# Side-chain replacements in a minibinder against a tRNA adenosine deaminase-associated protein

The target was a tRNA adenosine deaminase-associated protein from Actinomycetes, possibly a single domain of it.

Target sequence: MSDEDSLDFAIVVYREDDIWEAETLPVALTSDLDGLIHALRQQPSMNGTIGLVAVGDEFFVALRVFGERVEVFLSDIAASWDFPLAQQALEYLDVPVPDEDELDAILQDEETALPAGDLSIFADLGLDEMELGILSGDIDLLPEDVLSSIAARLGFSEPFERAIDSVFG

Starting binder sequence: PPHLSEGMEYVLYQIAVQFLKYGDEFIERAPENNKKVYQRWYDIFKKHGDPDEFIKEMREIFQ

Predicted starting complex, target first:
């Protein structure tokens, strides 16, 4: 029996000579935040090096690295109950993993998805806090589709899609 | 009984900042699955229009 997860992937996105480039990272990094940060640092970019990570059909993580400064966005805090990357993201953000009973009581609607981290992570690139919140909260969208939408808004669809095609192709 | 943890306060505060910045538009554009909960929280937020006061009120609701 396959755990028919949607695919896990991690993509590094950076600018070189004012051109967006994107490359796949080893799939093992989709559960290794420190490894992701290290990998992004190997590809420095003037406006920060971007990491986009999809974990199945469950959640995504966005990263932005400016030398020693790291910005982290987790699309769904509830993923921290089951997924190491989400736990690591909350730990990085110094946000305790939420208690399941607490979240249920607060939401009163199990379909609500709540993000953690920096909603303004891409605001200077043209994807403001409200738009990222809309994309990350929509449970009808797969993480891969959300990341493709982010890539389109930020202007790097073509290299992003090429990188994804190389993983699945 | 549920109580408001520091992690949850952080998450709610970030949403209250969106309420402050975007007002009703944040709710109107929210995903359908989030609208009911966000509207409930926004009604609480509107009492003072301030994220710090919103958190204080949420603490009282879940204390």
């Amino acid at each position: 029996m396959s755990d028919e997860d949607s695919l896990d992937f991690a993509i590094v996105v950076y600018r070189e000579d004012d051109i967006w480039e994107a490359e796949t990272l080893p799939v093992a990094l989709t559960s290794d935040l420190d490894g992701l940060i290290h990998a992004l640092r190997q590809q420095p970019s003037m406006n920060g090096t971007i990491g986009l990570v999809a974990v199945g059909d469950e959640f995504f993580v966005a990263l932005r690295v400016f030398g020693e400064r790291v910005e982290v966005f987790l699309s769904d805090i509830a993923a921290s109950w089951d997924f190491p990357l989400a736990q690591q993201a909350l730990e990085y953000l110094d946000v305790p993993v939420p208690d399941e009973d607490e979240l249920d009581a607060i939401l009163q609607d199990e379909e609500t998805a709540l993000p953690a981290g920096d909603l303004s992570i891409f605001a200077d690139l043209g994807l403001d806090e409200m738009e990222l919140g809309i994309l990350s909260g929509d449970i009808d969208l797969l993480p891969e589709d959300v990341l493709s939408s982010i890539a389109a808004r930020l202007g790097f669809s073509e290299p992003f899609e090429r990188a994804i095609d190389s993983v699945f192709g | 009984p549920p109580h408001l943890s520091e992690g949850m306060e952080y998450v709610l505060y970030q949403i209250a900042v969106q309420f402050l910045k975007y007002g009703d538009e944040f709710i109107e554009r929210a995903p359908e699955n989030n609208k009911k909960v966000y509207q409930r929280w926004y009604d609480i937020f509107k009492k003072h229009g301030d994220p710090d006061e919103f958190i204080k009120e949420m603490r009282e609701i879940f204390q």

All structures and outcomes below are model predictions, and none was tested experimentally.

## H3Y

The binder's His3, in the N-terminal loop, only grazed target Glu102. H3Y was predicted to be a neutral change. Tyrosine remained just as peripheral, which probably left its larger ring little to do. The starting design remained the running best.

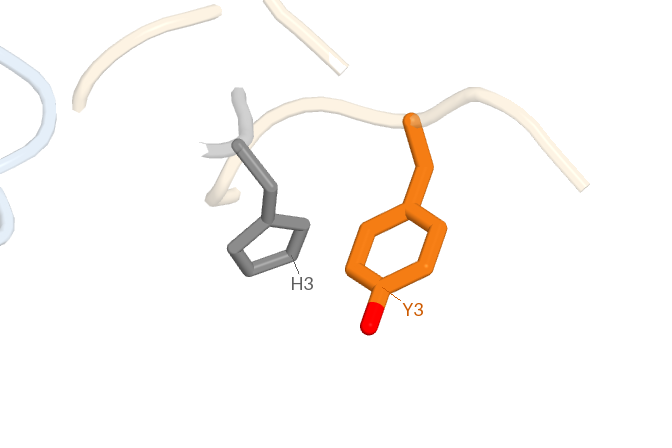
H3Y, with the old binder overlaid on the new pose, the old side chain gray and the new one orange; target residues, blue in close-ups, are too distant to appear. These views use one predicted model apiece and draw its polar contacts as dashes; the description keeps to bonds found in a majority of the models.

## Q18L+N34Q

Binder Gln18, in helix 1, lay against target Leu119 and Glu129. Asn34, in helix 3, touched target Thr112 and hydrogen-bonded to the Ala113 backbone. Relative to the running best, Q18L+N34Q was predicted to bind better, and it was carried forward.

Leu18 kept the same neighbors, plausibly giving Leu119 a more suitable nonpolar partner. The longer Gln34 instead reached the target's Ile134 backbone and Gly137. Neither replacement was tested alone.

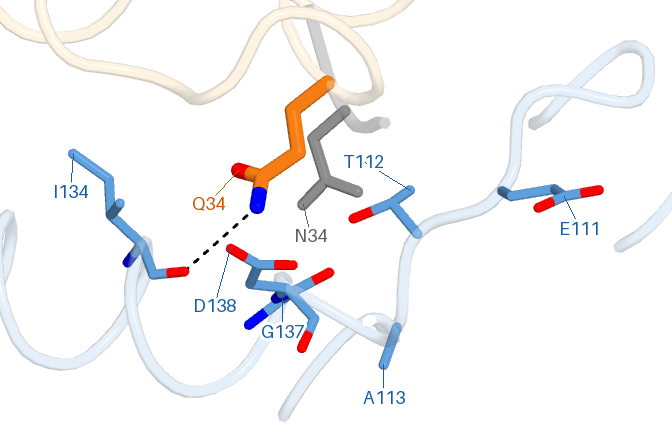
N34Q near target Thr112, Ala113, Ile134 and Gly137.

## F26K+K36H

Binder Phe26, in helix 2, rested on target Met130 and Ile134, while Lys36, in helix 3, formed a salt bridge with target Glu110. There was reason to expect that F26K+K36H made binding much weaker, and the candidate was dropped.

Lys26 scarcely reached the hydrophobic pair, and His36 touched Glu110 without the salt bridge. Lost nonpolar burial, lost charge pairing or both could have been responsible.

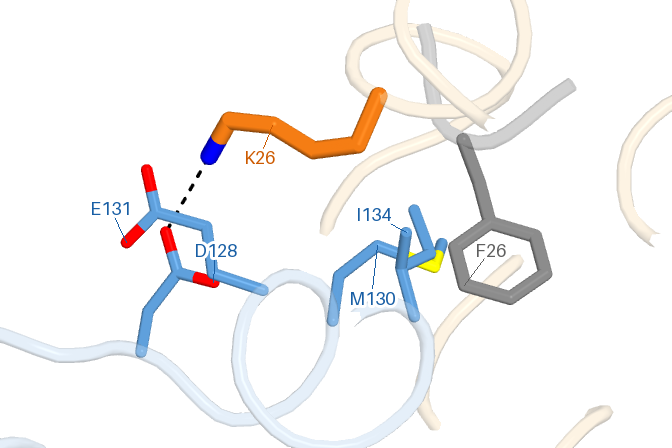
F26K near target Met130 and Ile134.

## Y22E+F62W

Binder Tyr22, in helix 1, contacted target Asp128 and Met130 and hydrogen-bonded to Glu129. Phe62, in the C-terminal loop, lay against target Ala105 and Ile106. According to the prediction, Y22E+F62W bound far worse than the running best, and it was discarded.

No reliable pose emerged, so new contacts could not be assigned. A carboxylate beside Asp128 and Glu129 might have been repelled, although this candidate did not separate the two replacements.

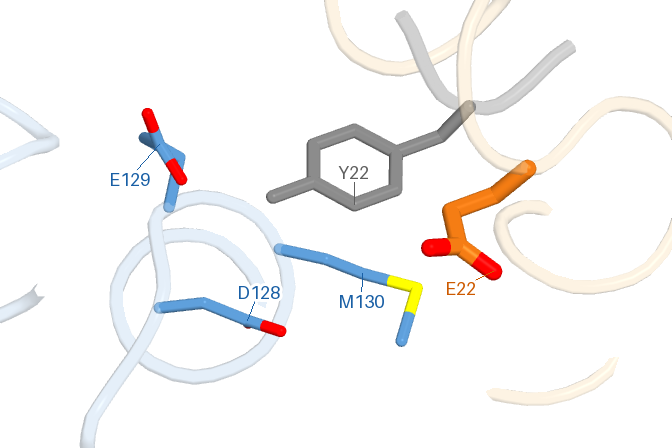
Y22E with target Asp128, Glu129 and Met130.

## E6K

Binder Glu6, at the start of helix 1, touched target Pro96. E6K was modelled as a neutral change and was not kept. Lysine made only marginal contact, and proline offered no charge to distinguish an acid from a base.

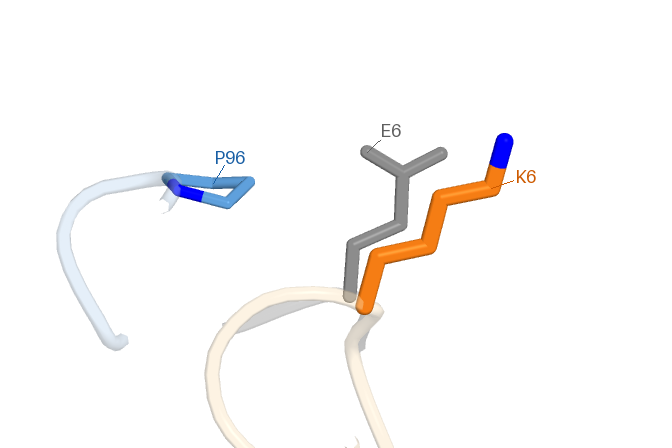
E6K beside target Pro96.

## K21R+E25L

Binder Lys21, in helix 1, formed a salt bridge with target Glu129, and Glu25, in helix 2, leaned on target Met130. Predicted binding of K21R+E25L matched that of the running best, which stood.

Arginine preserved the salt bridge and leucine the Met130 contact, so both apparently filled the existing roles. Elsewhere, binder Leu18 lost touch with target Leu119.

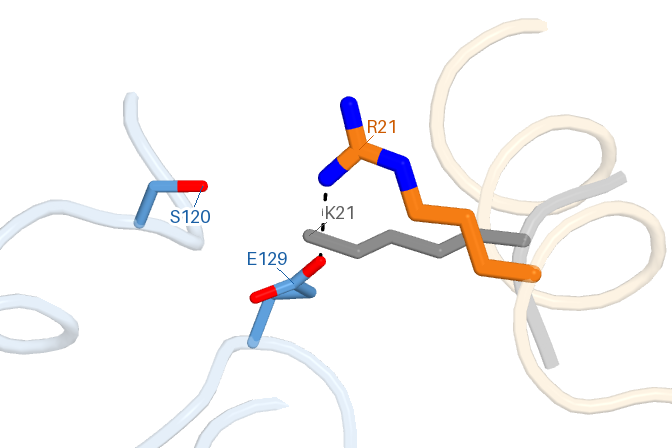
K21R with target Ser120 and Glu129.

## N33H+Q34F

In binder helix 3, Asn33 hydrogen-bonded to the target's Glu111 backbone, while Gln34 bonded to the Ile134 backbone and touched Gly137. N33H+Q34F was expected to make binding neither stronger nor weaker, and it was set aside.

His33 hydrogen-bonded to target Asp138, and Phe34 lay against Thr112, Gly137 and Asp138. These contacts may have offset the lost backbone bonds.

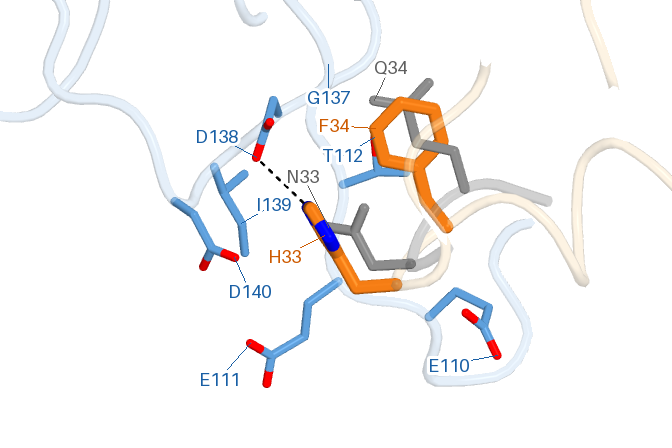
N33H+Q34F near target Glu111, Thr112, Gly137 and Asp138.

## E6Q

This candidate returned to binder Glu6, next to target Pro96. The prediction placed E6Q level with the running best, so glutamate stayed. Glutamine retained the proline contact. Together with E6K, this suggested that charge mattered little here.

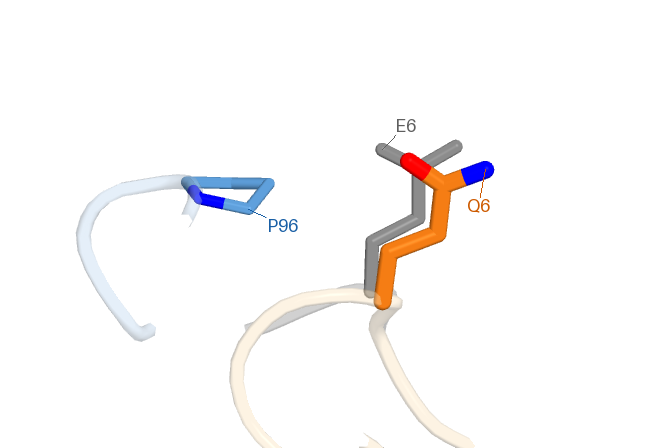
E6Q beside target Pro96.

## Y10D

Binder Tyr10, in helix 1, lay against target Val95 and Ala116 and hydrogen-bonded to the Gly117 backbone. Y10D was predicted to be neutral and was not adopted. The short aspartate made no persistent target contact, so the contacts did not explain why the replacement was tolerated.

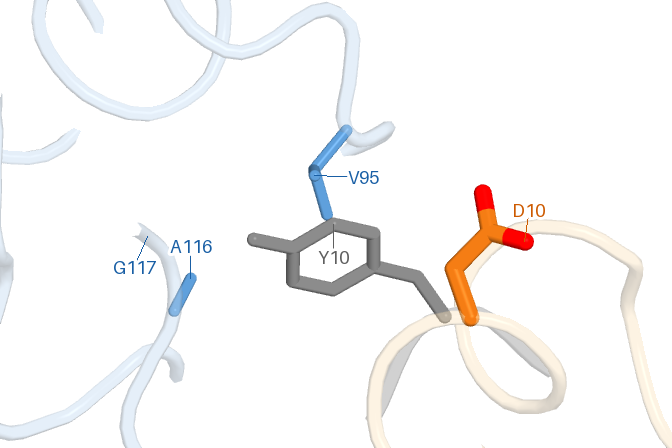
Y10D near target Val95, Ala116 and Gly117.

## F62W

Binder Phe62, the C-terminal neighbor of target Ala105 and Ile106, was now replaced alone. Relative to the running best, F62W was computed to bind about the same, and phenylalanine was retained.

Tryptophan covered the same residues, suggesting that either aromatic ring suited this nonpolar patch. This pointed to Y22E as the likely cause of the large predicted loss with Y22E+F62W.

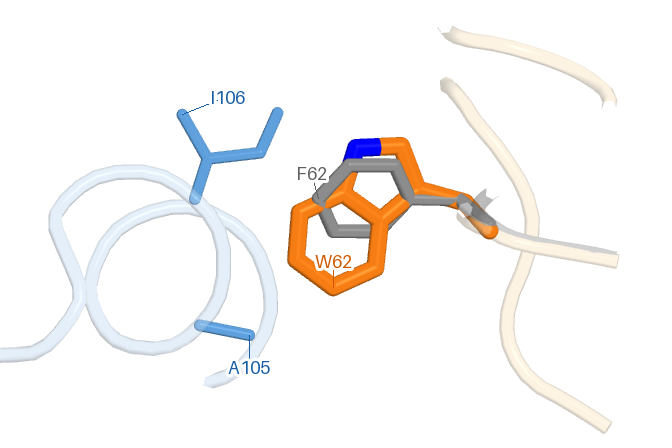
F62W against target Ala105 and Ile106.

## Q14N+A30L

Binder Gln14, in helix 1, hydrogen-bonded to the backbone of target Pro115 and Gly117 and touched Leu119. Ala30, in the loop after helix 2, grazed target Ile134. There was reason to expect unchanged binding from Q14N+A30L, and the running best stood.

The shorter Asn14 lost the hydrogen bonds, and Leu30 still only skimmed Ile134. Nothing in the contacts explained why that loss cost so little.

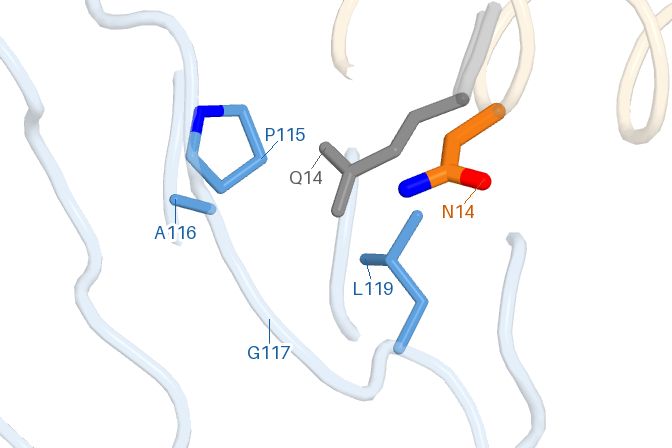
Q14N near target Pro115, Gly117 and Leu119.

## R29K+R40K

Binder Arg29, in helix 2, touched target Met130 and formed a salt bridge with Glu131. Arg40, in helix 3, hydrogen-bonded to target Gln108. The R29K+R40K variant was predicted to bind the target better, and it became the running best.

Lys40 kept its hydrogen bond, whereas Lys29 lost the salt bridge and only brushed Met130 and Ile134. The contacts did not account for the gain, and neither replacement could be credited alone.

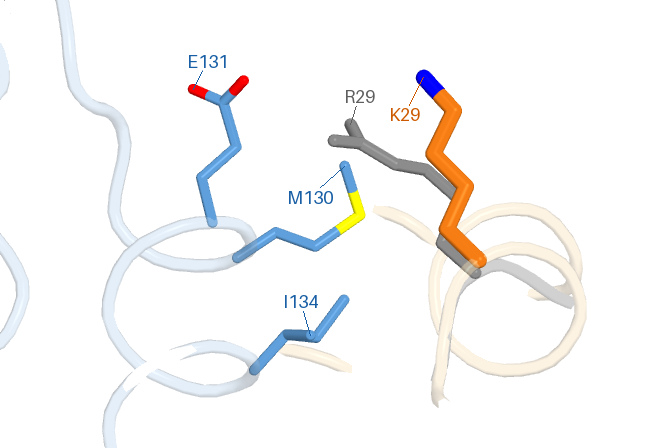
R29K near target Met130, Glu131 and Ile134.

## Q34R+K36S

In binder helix 3, Gln34 contacted target Ile134 and Gly137 and hydrogen-bonded to the Ile134 backbone, while Lys36 lay along target Glu110. Q34R+K36S was modelled as a worse binder and was rejected.

Arg34 kept the glutamine's contacts and added Thr112, but Ser36 hardly reached Glu110. Removing a long, positive side chain beside that acid was a plausible cause, though a penalty from arginine could not be excluded.

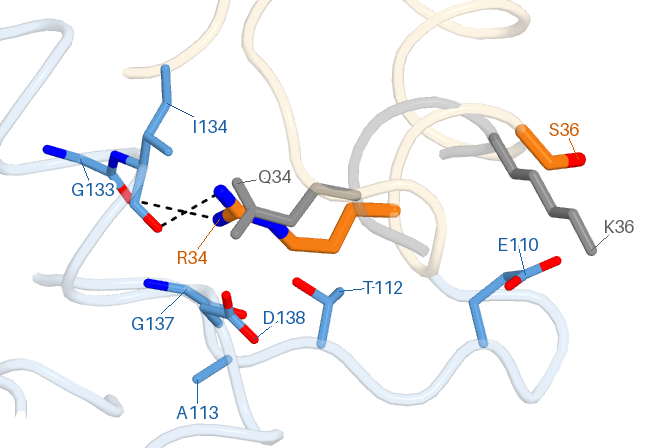
Q34R+K36S near target Glu110, Thr112, Ile134 and Gly137.

## G7S

Binder Gly7, early in helix 1, had only slight contact with target Val95 and Pro96. Relative to the running best, G7S was predicted to bind better, and it was carried forward.

Serine settled against target Pro96 and Pro98. Its small side chain may have filled space that glycine left empty, and it may also have steadied the helix.

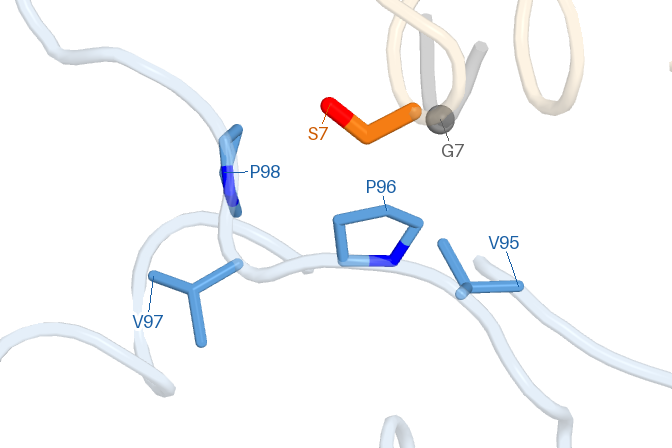
G7S beside the target loop from Val95 to Pro98.

## L20K

Binder Leu20, in helix 1, had no lasting contact with the target. L20K was expected to leave binding unchanged and was not kept. Lysine also stayed clear of the target, which probably explained the tolerance of a new charge.

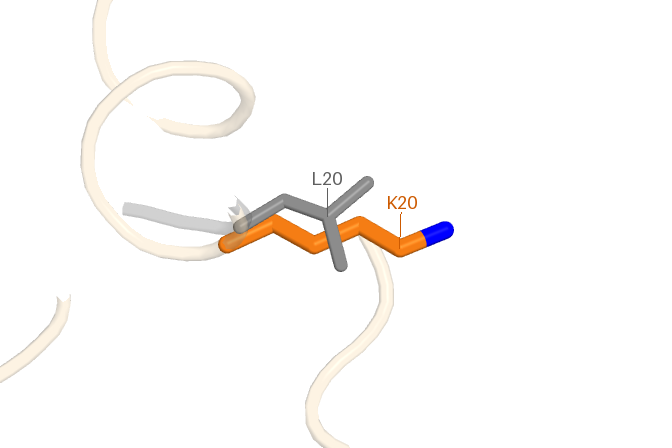
L20K, with no target residue near enough to be drawn.

## Y22F+K40E

Binder Tyr22 touched target Asp128 and Met130 and hydrogen-bonded to Glu129, while Lys40 hydrogen-bonded to target Gln108. In the prediction, Y22F+K40E bound no differently from the running best, which was retained.

Phe22 lay against Asp128, Glu129 and Met130 without the hydrogen bond, suggesting that the ring mattered more than the hydroxyl. Glu40 still bonded to Gln108, whose neutral amide can partner either charge.

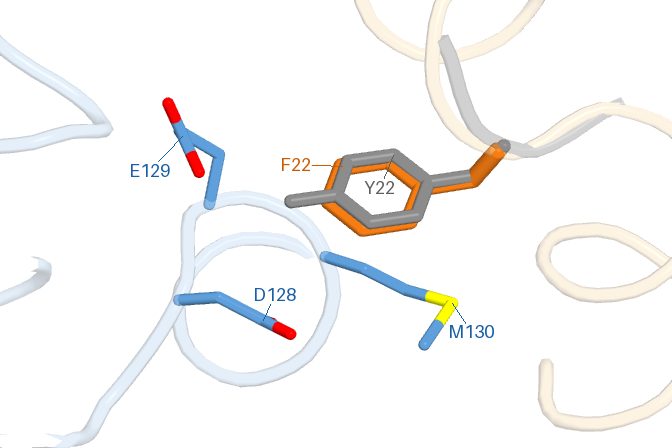
Y22F against target Asp128, Glu129 and Met130.

## P31S

Binder Pro31, in the loop between helices 2 and 3, rested on target Ile134. P31S was predicted to give a better binder and was adopted.

Ser31 contacted target Asp138 instead. Nearby, binder Asn33 reached target Ile139, Gln34 hydrogen-bonded to the Gly133 backbone, and Val37 met Thr112. Removing proline's constraint may have let the loop and the start of helix 3 fit more closely.

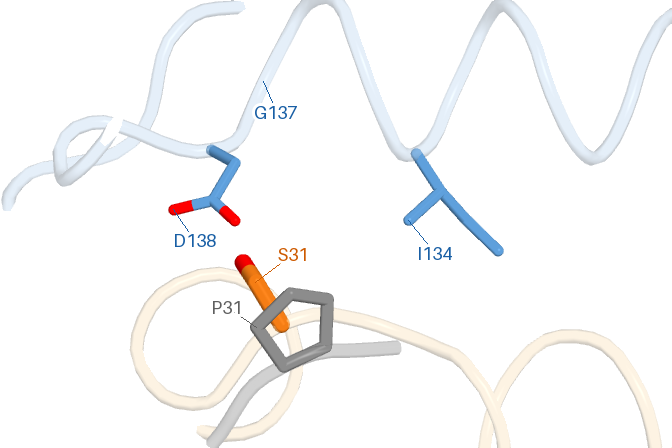
P31S near target Ile134, Gly137 and Asp138.

## Final design and target preferences

The best design overall carried G7S+Q18L+R29K+P31S+N34Q+R40K. It had a confidently modelled interface and was predicted to bind far better than the starting design.

Final binder sequence: PPHLSESMEYVLYQIAVLFLKYGDEFIEKASENQKKVYQKWYDIFKKHGDPDEFIKEMREIFQ

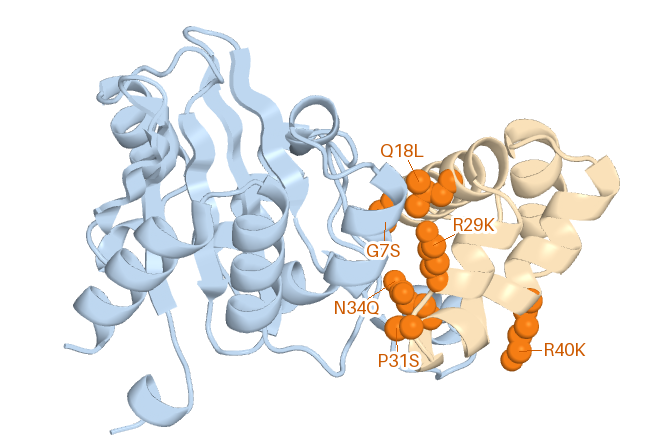
The final complex, with the target pale blue, the binder pale orange and side chains that differ from the start shown as orange spheres.

The predictions favored nonpolar coverage of two target regions. Binder Met8, Val11, Leu12, Val37, Tyr38, Trp41 and Phe62 covered the surface around target Ile77, Leu103, Ile106, Leu107 and Leu114. Of these, only position 62 was varied, and it accepted either aromatic tried. Binder Leu18, Tyr22 and Phe26 covered target Leu119, Met130 and Ile134, with an aromatic ring apparently preferred at 22.

Around these regions, the predictions favored serine at binder positions 7 and 31, and lysine or arginine at 21 facing target Glu129. Leu18 with Gln34, and Lys29 with Lys40, were supported only as pairs. Positions 3, 6, 10 and 20 tolerated the replacements tried.

The predictions argued against an acid at binder position 22, beside target Asp128 and Glu129. Less certainly, because these replacements were never isolated, they disfavored a charge in place of Phe26 and the loss of Lys36 beside target Glu110.